# Side-chain requirements for a minibinder against an Acetobacter acetyl esterase

Binding along a β-strand poses a double chemical problem: backbone amides and carbonyls that give up water need new hydrogen-bond partners, and the side chains on either side must fit the surrounding surface. The site considered here, on an acetyl esterase from Acetobacter, presented such a strand flanked by largely nonpolar helices, and the binder was a 74-residue miniprotein. All structures and outcomes below were predicted by modelling, and none was tested experimentally.

Target sequence: MACWCFCPVLGGKVAVAGDSAGGNLAAVLAQDGRAGLGPKPVIQLLYYPSLYGEKLFPSHRTYEKGYFLSRRSMQWYGDQYIQKEEDWLHPRFAPGLNPDLQGLPPAVIITAECDPMRDEGTAYAQALERAGVKVIYHCYPGALHAFLNFYAFMPHGKAALRLGGKALKKAFAA

Starting binder sequence: SDEARRFFREVLEEAAELAPEYSVLVFVLGPDRARVFLFDDDGRPVRALDARLDEDGRVVIEPTEDPDALEFAR

Modelled complex:
């Protein structure tokens, strides 16, 4: 039953998660915890996060807003969501630009193939792995940015939440 | 922003006080909004709370009004 009966010593059983701009902040909070500026989460769940500020990656060009016009209603909803996120997280934190990632908590990083932010997630996953951080990375083919918000129309949303939940349950049991 | 980091640092500190009894997930929903999920020792979500700032800038964590919040956590 209780997480408290297994391993409270590892900074307790607190995890942090977020999607898109929320994923950006979740990654910042994980870095703050390692730096002693707050509690250390046992795992970070980052769903299609923005991570590198204004640094450009190929996916930004390939999947800019409006790219999938034949899927207009879904793209339009995704574009509205992205604009809303940008309104409250500008200027963005850039946790991916931190040159020292050692000691960060395990990360689940979920990306969507058809997402301007895809390559940011890939790059952060690789940087964390190079620093010795445990990473579970998955890119969902055909998925659009913010696919968790309309998972009834895209099957990948449920799969991504299950993957994150499995990792979360394991982190809580450890 | 620095204000958002302070808000979430406080939310995480409140969550850590619950951790001996529960496992706690803080899901970032906005610059001053979080959903806080409490899990039992079988890994099942048992409570969903909302964190926000009051008029004095203090963190308030209270039961969520969304009746489907726990289904999201599954």
């Amino acid at each position: 039953m209780a997480c408290w009966c297994f391993c409270p010593v590892l900074g307790g059983k607190v995890a942090v998660a977020g999607d898109s701009a929320g994923g950006n902040l979740a990654a910042v909070l994980a870095q703050d915890g390692r730096a002693g500026l707050g509690p250390k989460p046992v795992i970070q769940l980052l769903y299609y996060p923005s991570l590198y500020g204004e640094k450009l990656f190929p996916s930004h060009r390939t999947y800019e807003k409006g790219y999938f016009l034949s899927r207009r209603s879904m793209q339009w909803y995704g574009d509205q969501y992205i604009q809303k996120e940008e309104d409250w997280l500008h200027p963005r934190f850039a946790p991916g630009l931190n040159p020292d990632l050692q000691g960060l908590p395990p990360a689940v990083i979920i990306t969507a193939e058809c997402d301007p932010m895809r390559d940011e997630g890939t790059a952060y996953a690789q940087a964390l792995e190079r620093a010795g951080v445990k990473v579970i990375y998955h890119c969902y083919p055909g998925a659009l940015h913010a696919f968790l918000n309309f998972y009834a129309f895209m099957p990948h949303g449920k799969a991504a939440l299950r993957l994150g939940g499995k990792a979360l349950k394991k982190a809580f049991a450890a | 922003s620095d204000e958002a980091r302070r808000f979430f640092r406080e939310v995480l500190e409140e969550a850590a006080e619950l951790a001996p009894e529960y496992s706690v997930l803080v899901f970032v929903l906005g610059p001053d909004r979080a959903r806080v999920f409490l899990f039992d020792d079988d890994g099942r979500p048992v409570r969903a709370l909302d964190a926000r700032l009051d008029e004095d800038g203090r963190v308030v964590i209270e039961p969520t009004e969304d009746p489907d919040a726990l289904e999201f956590a599954r």

In the starting model, the binder's first strand paired with target Lys13, Ala15 and Ala17, while its first helix lay across target Leu25, Val28, Leu29 and Pro39. Each candidate was built on, and compared with, the best design so far, called the template. Changes always refer to binder residues.

1. The changes p.Glu21Gly, p.Ser23Asn and p.Phe37Val left the binder a stronger one by prediction. On the pairing strand, Ser23 had only touched target Phe172; Asn23 kept that contact, lay against target Lys13 and hydrogen-bonded to its backbone. Loop residue Gly21 grazed the target, and position 37 made no lasting contact. The new hydrogen bond was a plausible cause, though not isolated. This candidate became the template.

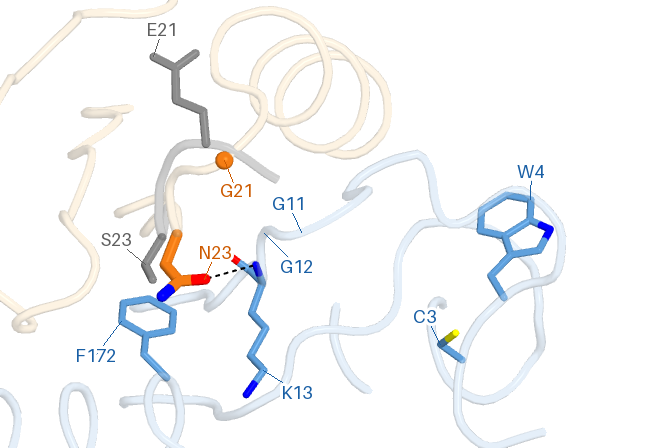
Changes p.Ser23Asn and p.Glu21Gly near target Gly12, Lys13 and Phe172, with old side chains gray, new ones orange and target residues blue. In every panel, a dashed line is a polar contact in that particular model; the text goes by what most predictions agree on, which may be fewer bonds.

2. Probably, p.Glu13Asp, p.Ala16Met and p.Asn23Gln left the binder holding the target less tightly in the model. In the first helix, Asp13 still touched target Pro39, and Met16 newly reached target Val14 and Pro39. Gln23 added a hydrogen bond to the backbone of target Gly11. These gains did not explain the decline, and the template was kept.

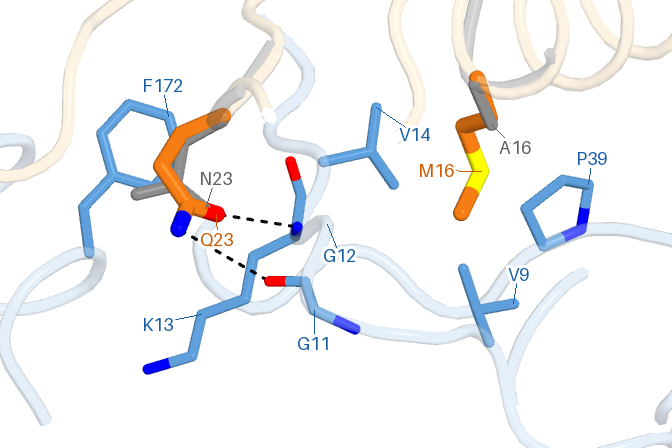
Changes p.Asn23Gln and p.Ala16Met beside target Gly11, Lys13, Val14 and Pro39.

3. The variant with p.Glu13Val, p.Val24Tyr and p.Phe39Met looked, as modelled, like a worse binder than the template. Val13 stayed against target Pro39, and Tyr24 preserved the strand pairing while adding contact with target Lys13 and Val14. On the second strand, Phe39 had spanned target Leu168 and Phe172, but Met39 reached only Phe172. A flexible chain may have covered this nonpolar patch less well than a ring.

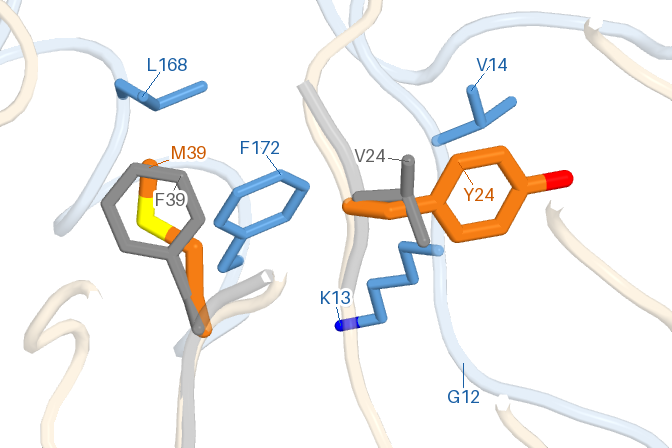
Changes p.Val24Tyr and p.Phe39Met with target Lys13, Val14, Leu168 and Phe172.

4. The predicted result of p.Phe8Arg, p.Leu12Gln and p.Asn23Ser was a large setback. The variant could not be placed reliably on the target. In the template, Phe8 had covered target Leu25 and Leu29, and Leu12 had met target Val14, Val16, Leu29 and Pro39. Since the starting design had bound in the model with Ser23, the likelier cause was burying charged and polar groups against hydrocarbon.

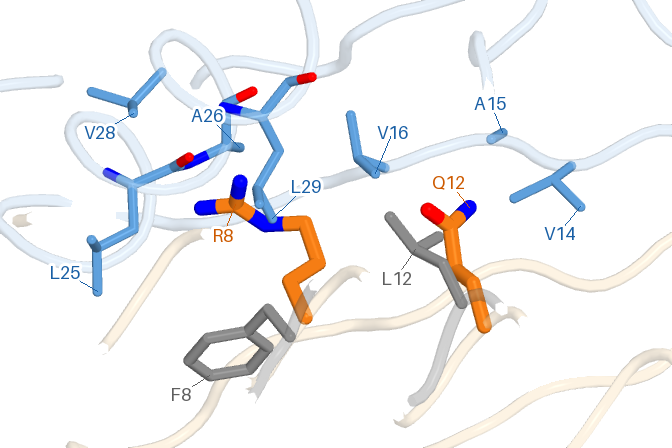
Changes p.Leu12Gln and p.Phe8Arg, laid onto the template's pose, near target Val16, Leu25 and Leu29.

5. Together, p.Asn23Pro and p.Val28Arg left a far weaker predicted binder. No dependable arrangement of the complex emerged. Proline lacks both a backbone NH and the side-chain amide with which Asn23 could bond to target Lys13. Arginine brought a long, charged chain to where Val28 had nestled against target Gly22 and Leu25. Either could have disrupted the strand.

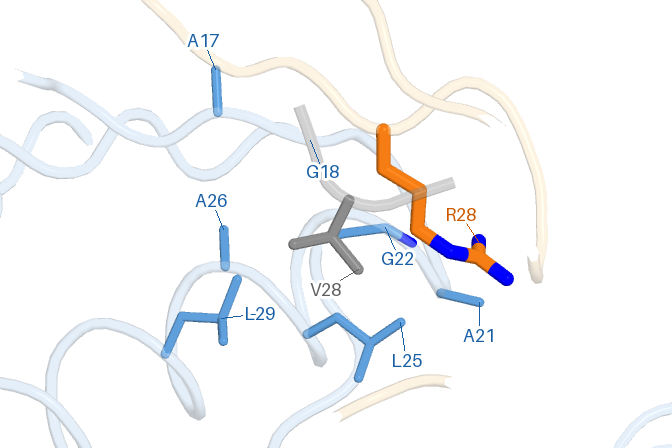
Change p.Val28Arg among target Ala17, Gly22, Leu25 and Ala26.

6. With p.Arg9Leu, p.Val24Leu and p.Ala73Phe, the binder was expected to hold the target more tightly. Leu24 kept the backbone hydrogen bonds that Val24 had made to target Lys13 and Ala15. Leu9 brushed target Leu37 and Gly38, much where arginine had lain, and Phe73 in the second helix newly skimmed target Leu168. Added nonpolar surface may have helped, although such light contacts explained little. All three changes were carried forward.

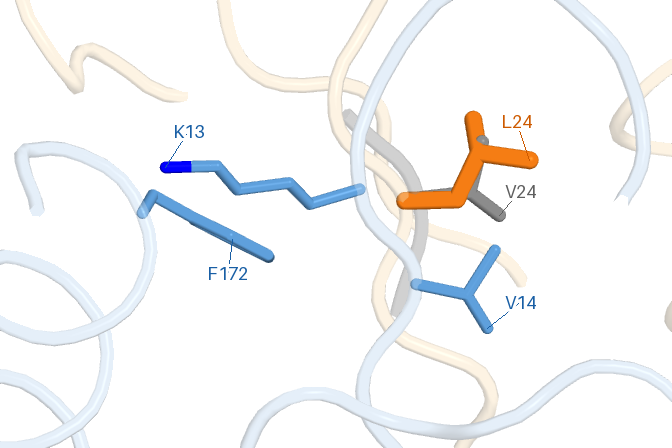
Change p.Val24Leu beside target Lys13, Val14 and Phe172.

7. The p.Gly21Leu and p.Phe27His variant looked computationally like a poorer binder than the template. Leu21 found a contact with target Val9. On the pairing strand, however, Phe27 had rested against target Ala17, Gly18 and Tyr47, whereas His27 retained only Ala17. The smaller, more polar ring perhaps filled this space badly, though losing a flexible loop glycine could also have mattered.

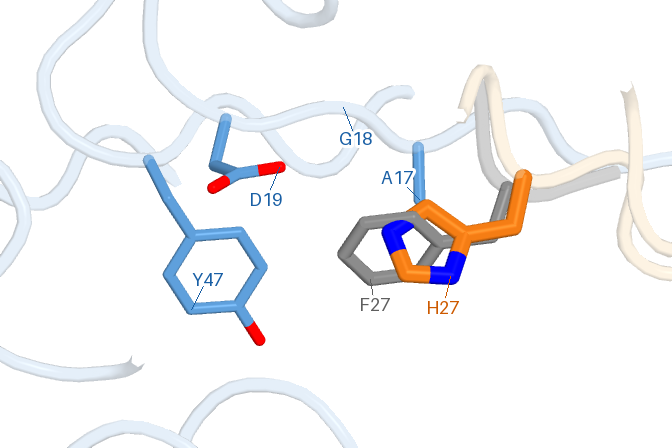
Change p.Phe27His with target Ala17, Gly18, Asp19 and Tyr47.

8. In the predictions, p.Ala4Gln, p.Arg5Tyr and p.Leu25Met amounted to a major setback. Arg5 had formed a salt bridge with target Asp32 and touched target Val28 and Phe93. Tyr5 hydrogen-bonded to Asp32 but lost the charge pairing and the Phe93 contact. Gln4 gave up a faint touch on target Leu25, and Met25 exchanged target Val16 for Ala17. The missing salt bridge was a reasonable suspect.

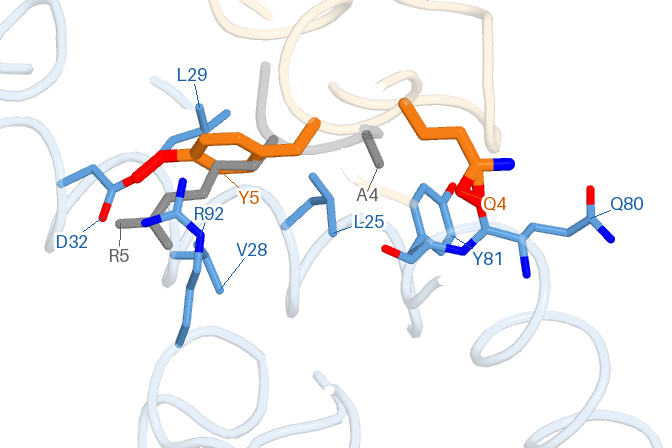
Changes p.Arg5Tyr and p.Ala4Gln near target Leu25, Val28, Leu29 and Asp32.

9. The pair p.Ala16Gln and p.Phe72Pro left the binder stronger, according to the model. Ala16 had touched target Val9, whereas the longer Gln16 reached target Val14 and Pro39. Pro72 kept target Leu161 but gave up Tyr151. Methionine at position 16 had made the same contacts in an unsuccessful candidate, so reach alone was no guarantee. Both changes entered the template.

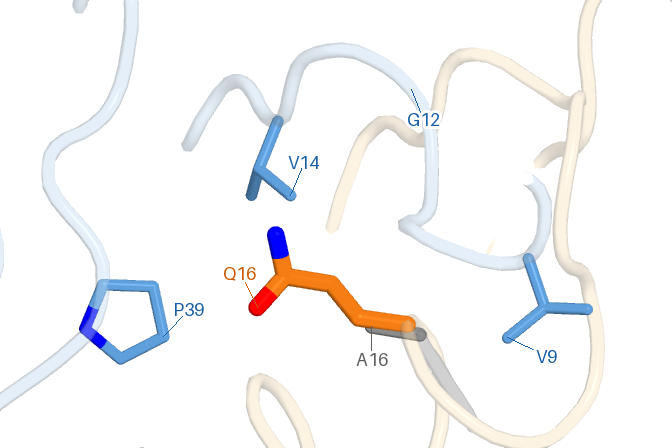
Change p.Ala16Gln with target Val9, Gly12, Val14 and Pro39.

10. Probably, p.Arg5Ser and p.Leu25Val left the modelled binder attached far less tightly. Ser5, short and uncharged, lost the salt bridge to target Asp32 and only grazed its neighbours. Val25 still met target Ala15 and Leu168 but no longer Val16. As in candidate 8, positions 5 and 25 changed together, so their costs could not be separated.

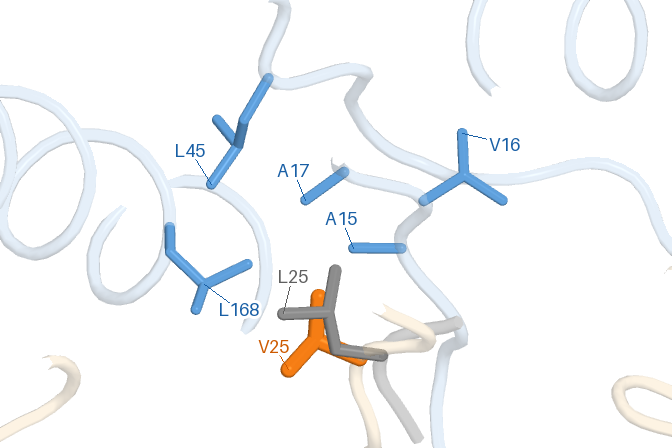
Change p.Leu25Val among target Ala15, Val16, Leu45 and Leu168.

11. The variant carrying p.Gly21Glu, p.Asn23Ala and p.Pro72Phe looked like a worse binder than the template in the calculations. Ala23 remained against target Lys13 and Phe172 but could not make the side-chain hydrogen bond. Glu21 lost glycine's light contact with the target loop, and Phe72 touched target Leu161 as proline had. The result was consistent with a role for the Asn23 amide.

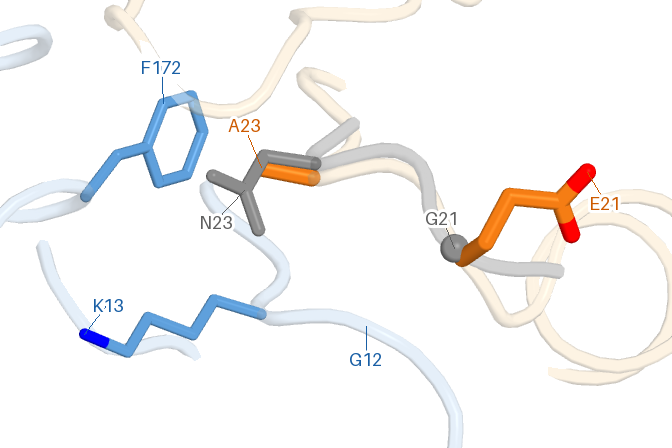
Changes p.Asn23Ala and p.Gly21Glu beside target Gly12, Lys13 and Phe172.

12. For p.Asn23Tyr and p.Leu24Gln, the computed outcome was a severe setback. Tyr23 lay against target Lys13 and Phe172 without asparagine's hydrogen bond. Gln24 maintained the strand pairing but lost leucine's contact with target Val14. Intact backbone pairing apparently could not compensate for ill-suited side chains along it.

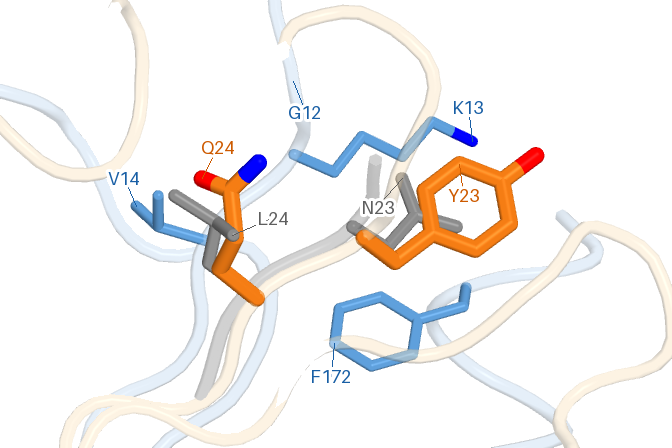
Changes p.Leu24Gln and p.Asn23Tyr with target Lys13, Val14 and Phe172.

13. The changes p.Gln16Gly, p.Leu24Phe and p.Phe39Leu left a much weaker binder by prediction. Its position on the target was too uncertain for contacts to be assigned. Gly16 removed a side chain that had touched target Val14 and Pro39, and glycine tends to destabilize helices. Phe24 added bulk where leucine had met Val14, while Leu39 removed the ring over target Leu168 and Phe172. Any of these could have contributed.

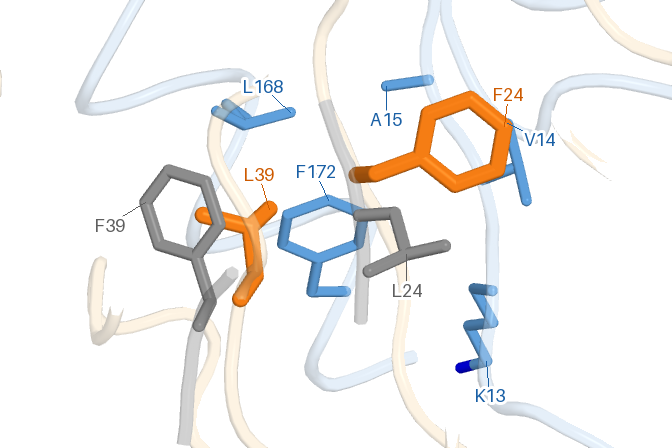
Changes p.Leu24Phe and p.Phe39Leu, laid onto the template's pose, near target Val14, Leu168 and Phe172.

14. After p.Phe8Leu, p.Glu13Arg and p.Asp54Thr, the binder was predicted to grip the target more tightly. Leu8 covered target Leu25 and Leu29 as phenylalanine had, suggesting that a nonpolar side chain sufficed without a ring. Arg13, like glutamate, only skimmed target Pro39, and position 54 stayed clear of the target. Binder Pro31 shifted from target Trp88 to Arg92. The contacts offered no clear reason for the gain. This candidate became the template.

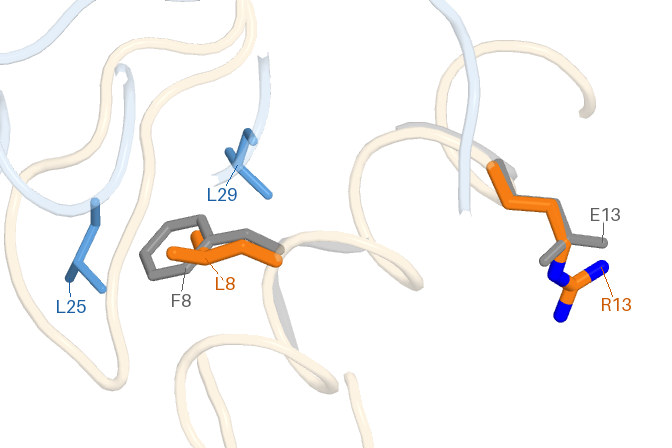
Changes p.Phe8Leu and p.Glu13Arg, with target Leu25 and Leu29.

15. The p.Tyr22Pro, p.Asp42Glu and p.Pro72Asn variant looked like a weaker predicted binder than the template. Loop residues 22 and 42 kept their marginal contacts, and Asn72 still touched target Leu161. However, a hydrogen bond that binder Gln16 made in the template, to the backbone of target Gly12, disappeared. Proline may have reshaped the loop between the first helix and the pairing strand.

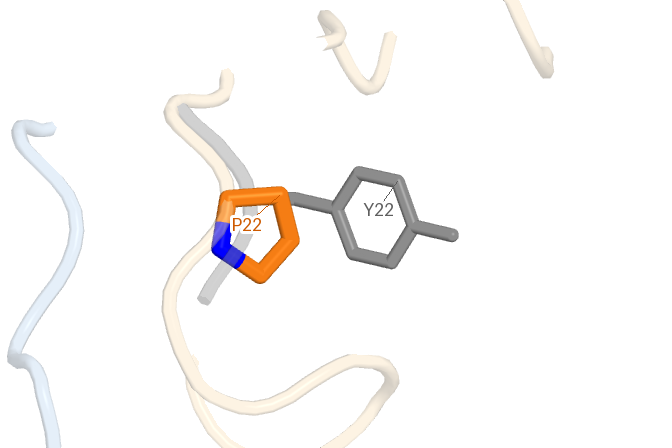
Change p.Tyr22Pro, with no target residue close enough to be drawn.

16. The modelled verdict on p.Leu25Val and p.Val26Phe was a setback. Val25 lost target Ala15 and Val16, keeping Leu168 and gaining Phe172. Phe26 preserved the backbone pairing and reached target Val16 and Leu29, but binder Leu12 lost its contact with Val16 and Gln16 lost its hydrogen bond. The ring may have competed with the binder's own helix for space.

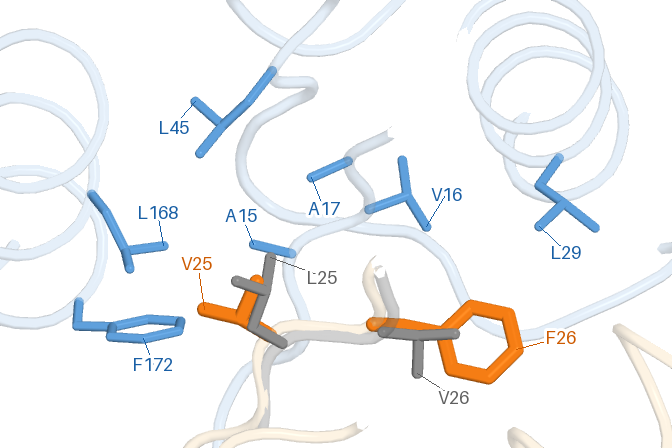
Changes p.Leu25Val and p.Val26Phe among target Ala15, Val16, Leu29 and Leu168.

17. Combined, p.Asn23Ala, p.Val28Gln and p.Val37Phe left the binder far weaker in the model. Ala23 again lacked the hydrogen bond to target Lys13, and Phe37 made no lasting contact. Gln28 traded target Ala26 for Trp88, while binder Arg5 slipped away from target Val28 and Phe93. The decline exceeded that of candidate 11, which also carried Ala23, hinting that a long polar chain at position 28 fitted poorly.

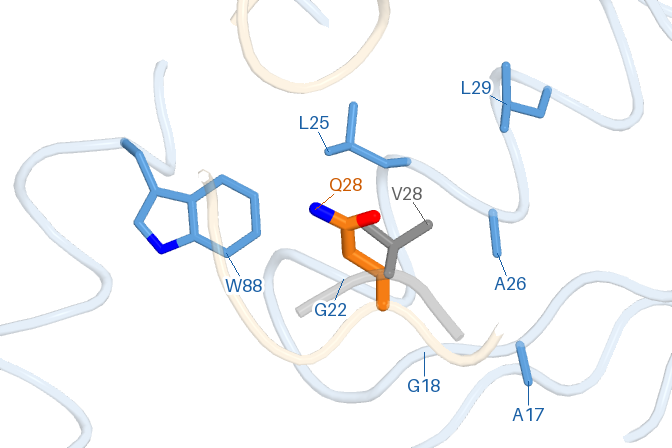
Change p.Val28Gln with target Gly22, Leu25, Ala26 and Trp88.

18. Probably, p.Leu25Ile and p.Val26Thr left the modelled binder holding the target about as tightly as before. Ile25 kept leucine's contacts and added target Ala17 and Leu45. Thr26, similar in shape to valine, preserved the pairing with target Ala15 and Ala17, although binder Gln16 lost its hydrogen bond. The changes were either individually harmless or offset each other, and the template was retained.

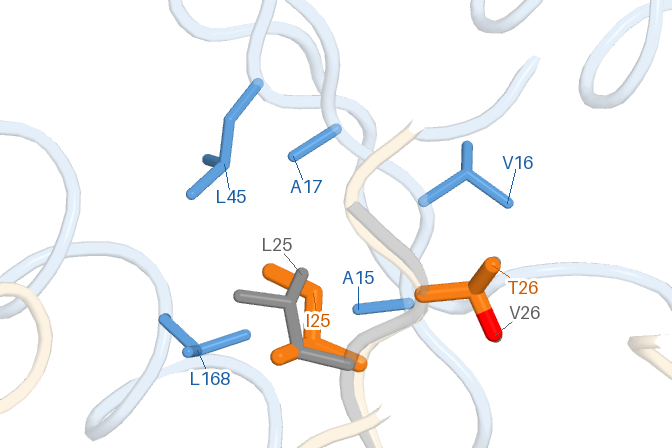
Changes p.Leu25Ile and p.Val26Thr beside target Ala15, Val16, Ala17 and Leu45.

The best design was candidate 14, which accumulated the changes of candidates 1, 6, 9 and 14. It had a confidently modelled interface and was predicted to bind far better than the starting design.

Final binder sequence: SDEARRFLLEVLREAQELAPGYNLLVFVLGPDRARVVLFDDDGRPVRALDARLTEDGRVVIEPTEDPDALEPFR

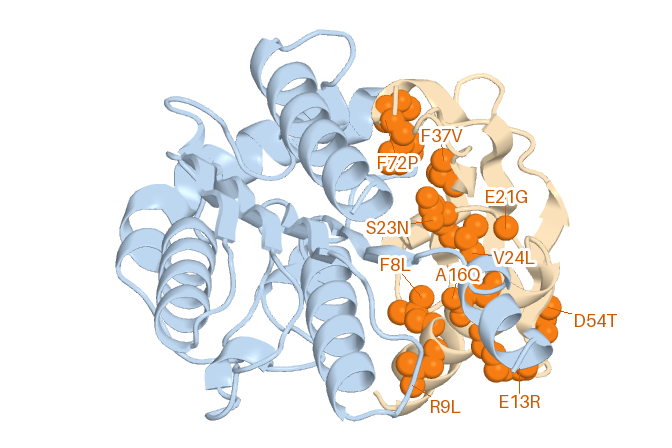
The final complex, with the target pale blue, the binder pale orange and side chains that differ from the start as orange spheres.

Because changes always came in groups, the preferences at single positions remained inferences. The predictions favored a binder strand paired through positions 24, 26 and 28 with target Lys13, Ala15 and Ala17. Along it they favored asparagine at 23 to bond with the Lys13 backbone, leucine at 24, leucine or isoleucine at 25, a small β-branched residue at 26, phenylalanine at 27 and valine at 28. In the first helix they favored Arg5 opposite target Asp32, nonpolar residues at 8 and 12 over target Leu25, Leu29 and Val16, and Gln16 near target Gly12 and Val14. Binder Phe39 was best retained against target Leu168 and Phe172.

The predictions disfavored candidates with polar or charged side chains at binder positions 8, 12, 24 or 28, with rings at 24 or 26, or without Arg5 or Asn23. Extra contacts alone did not reliably improve predicted binding.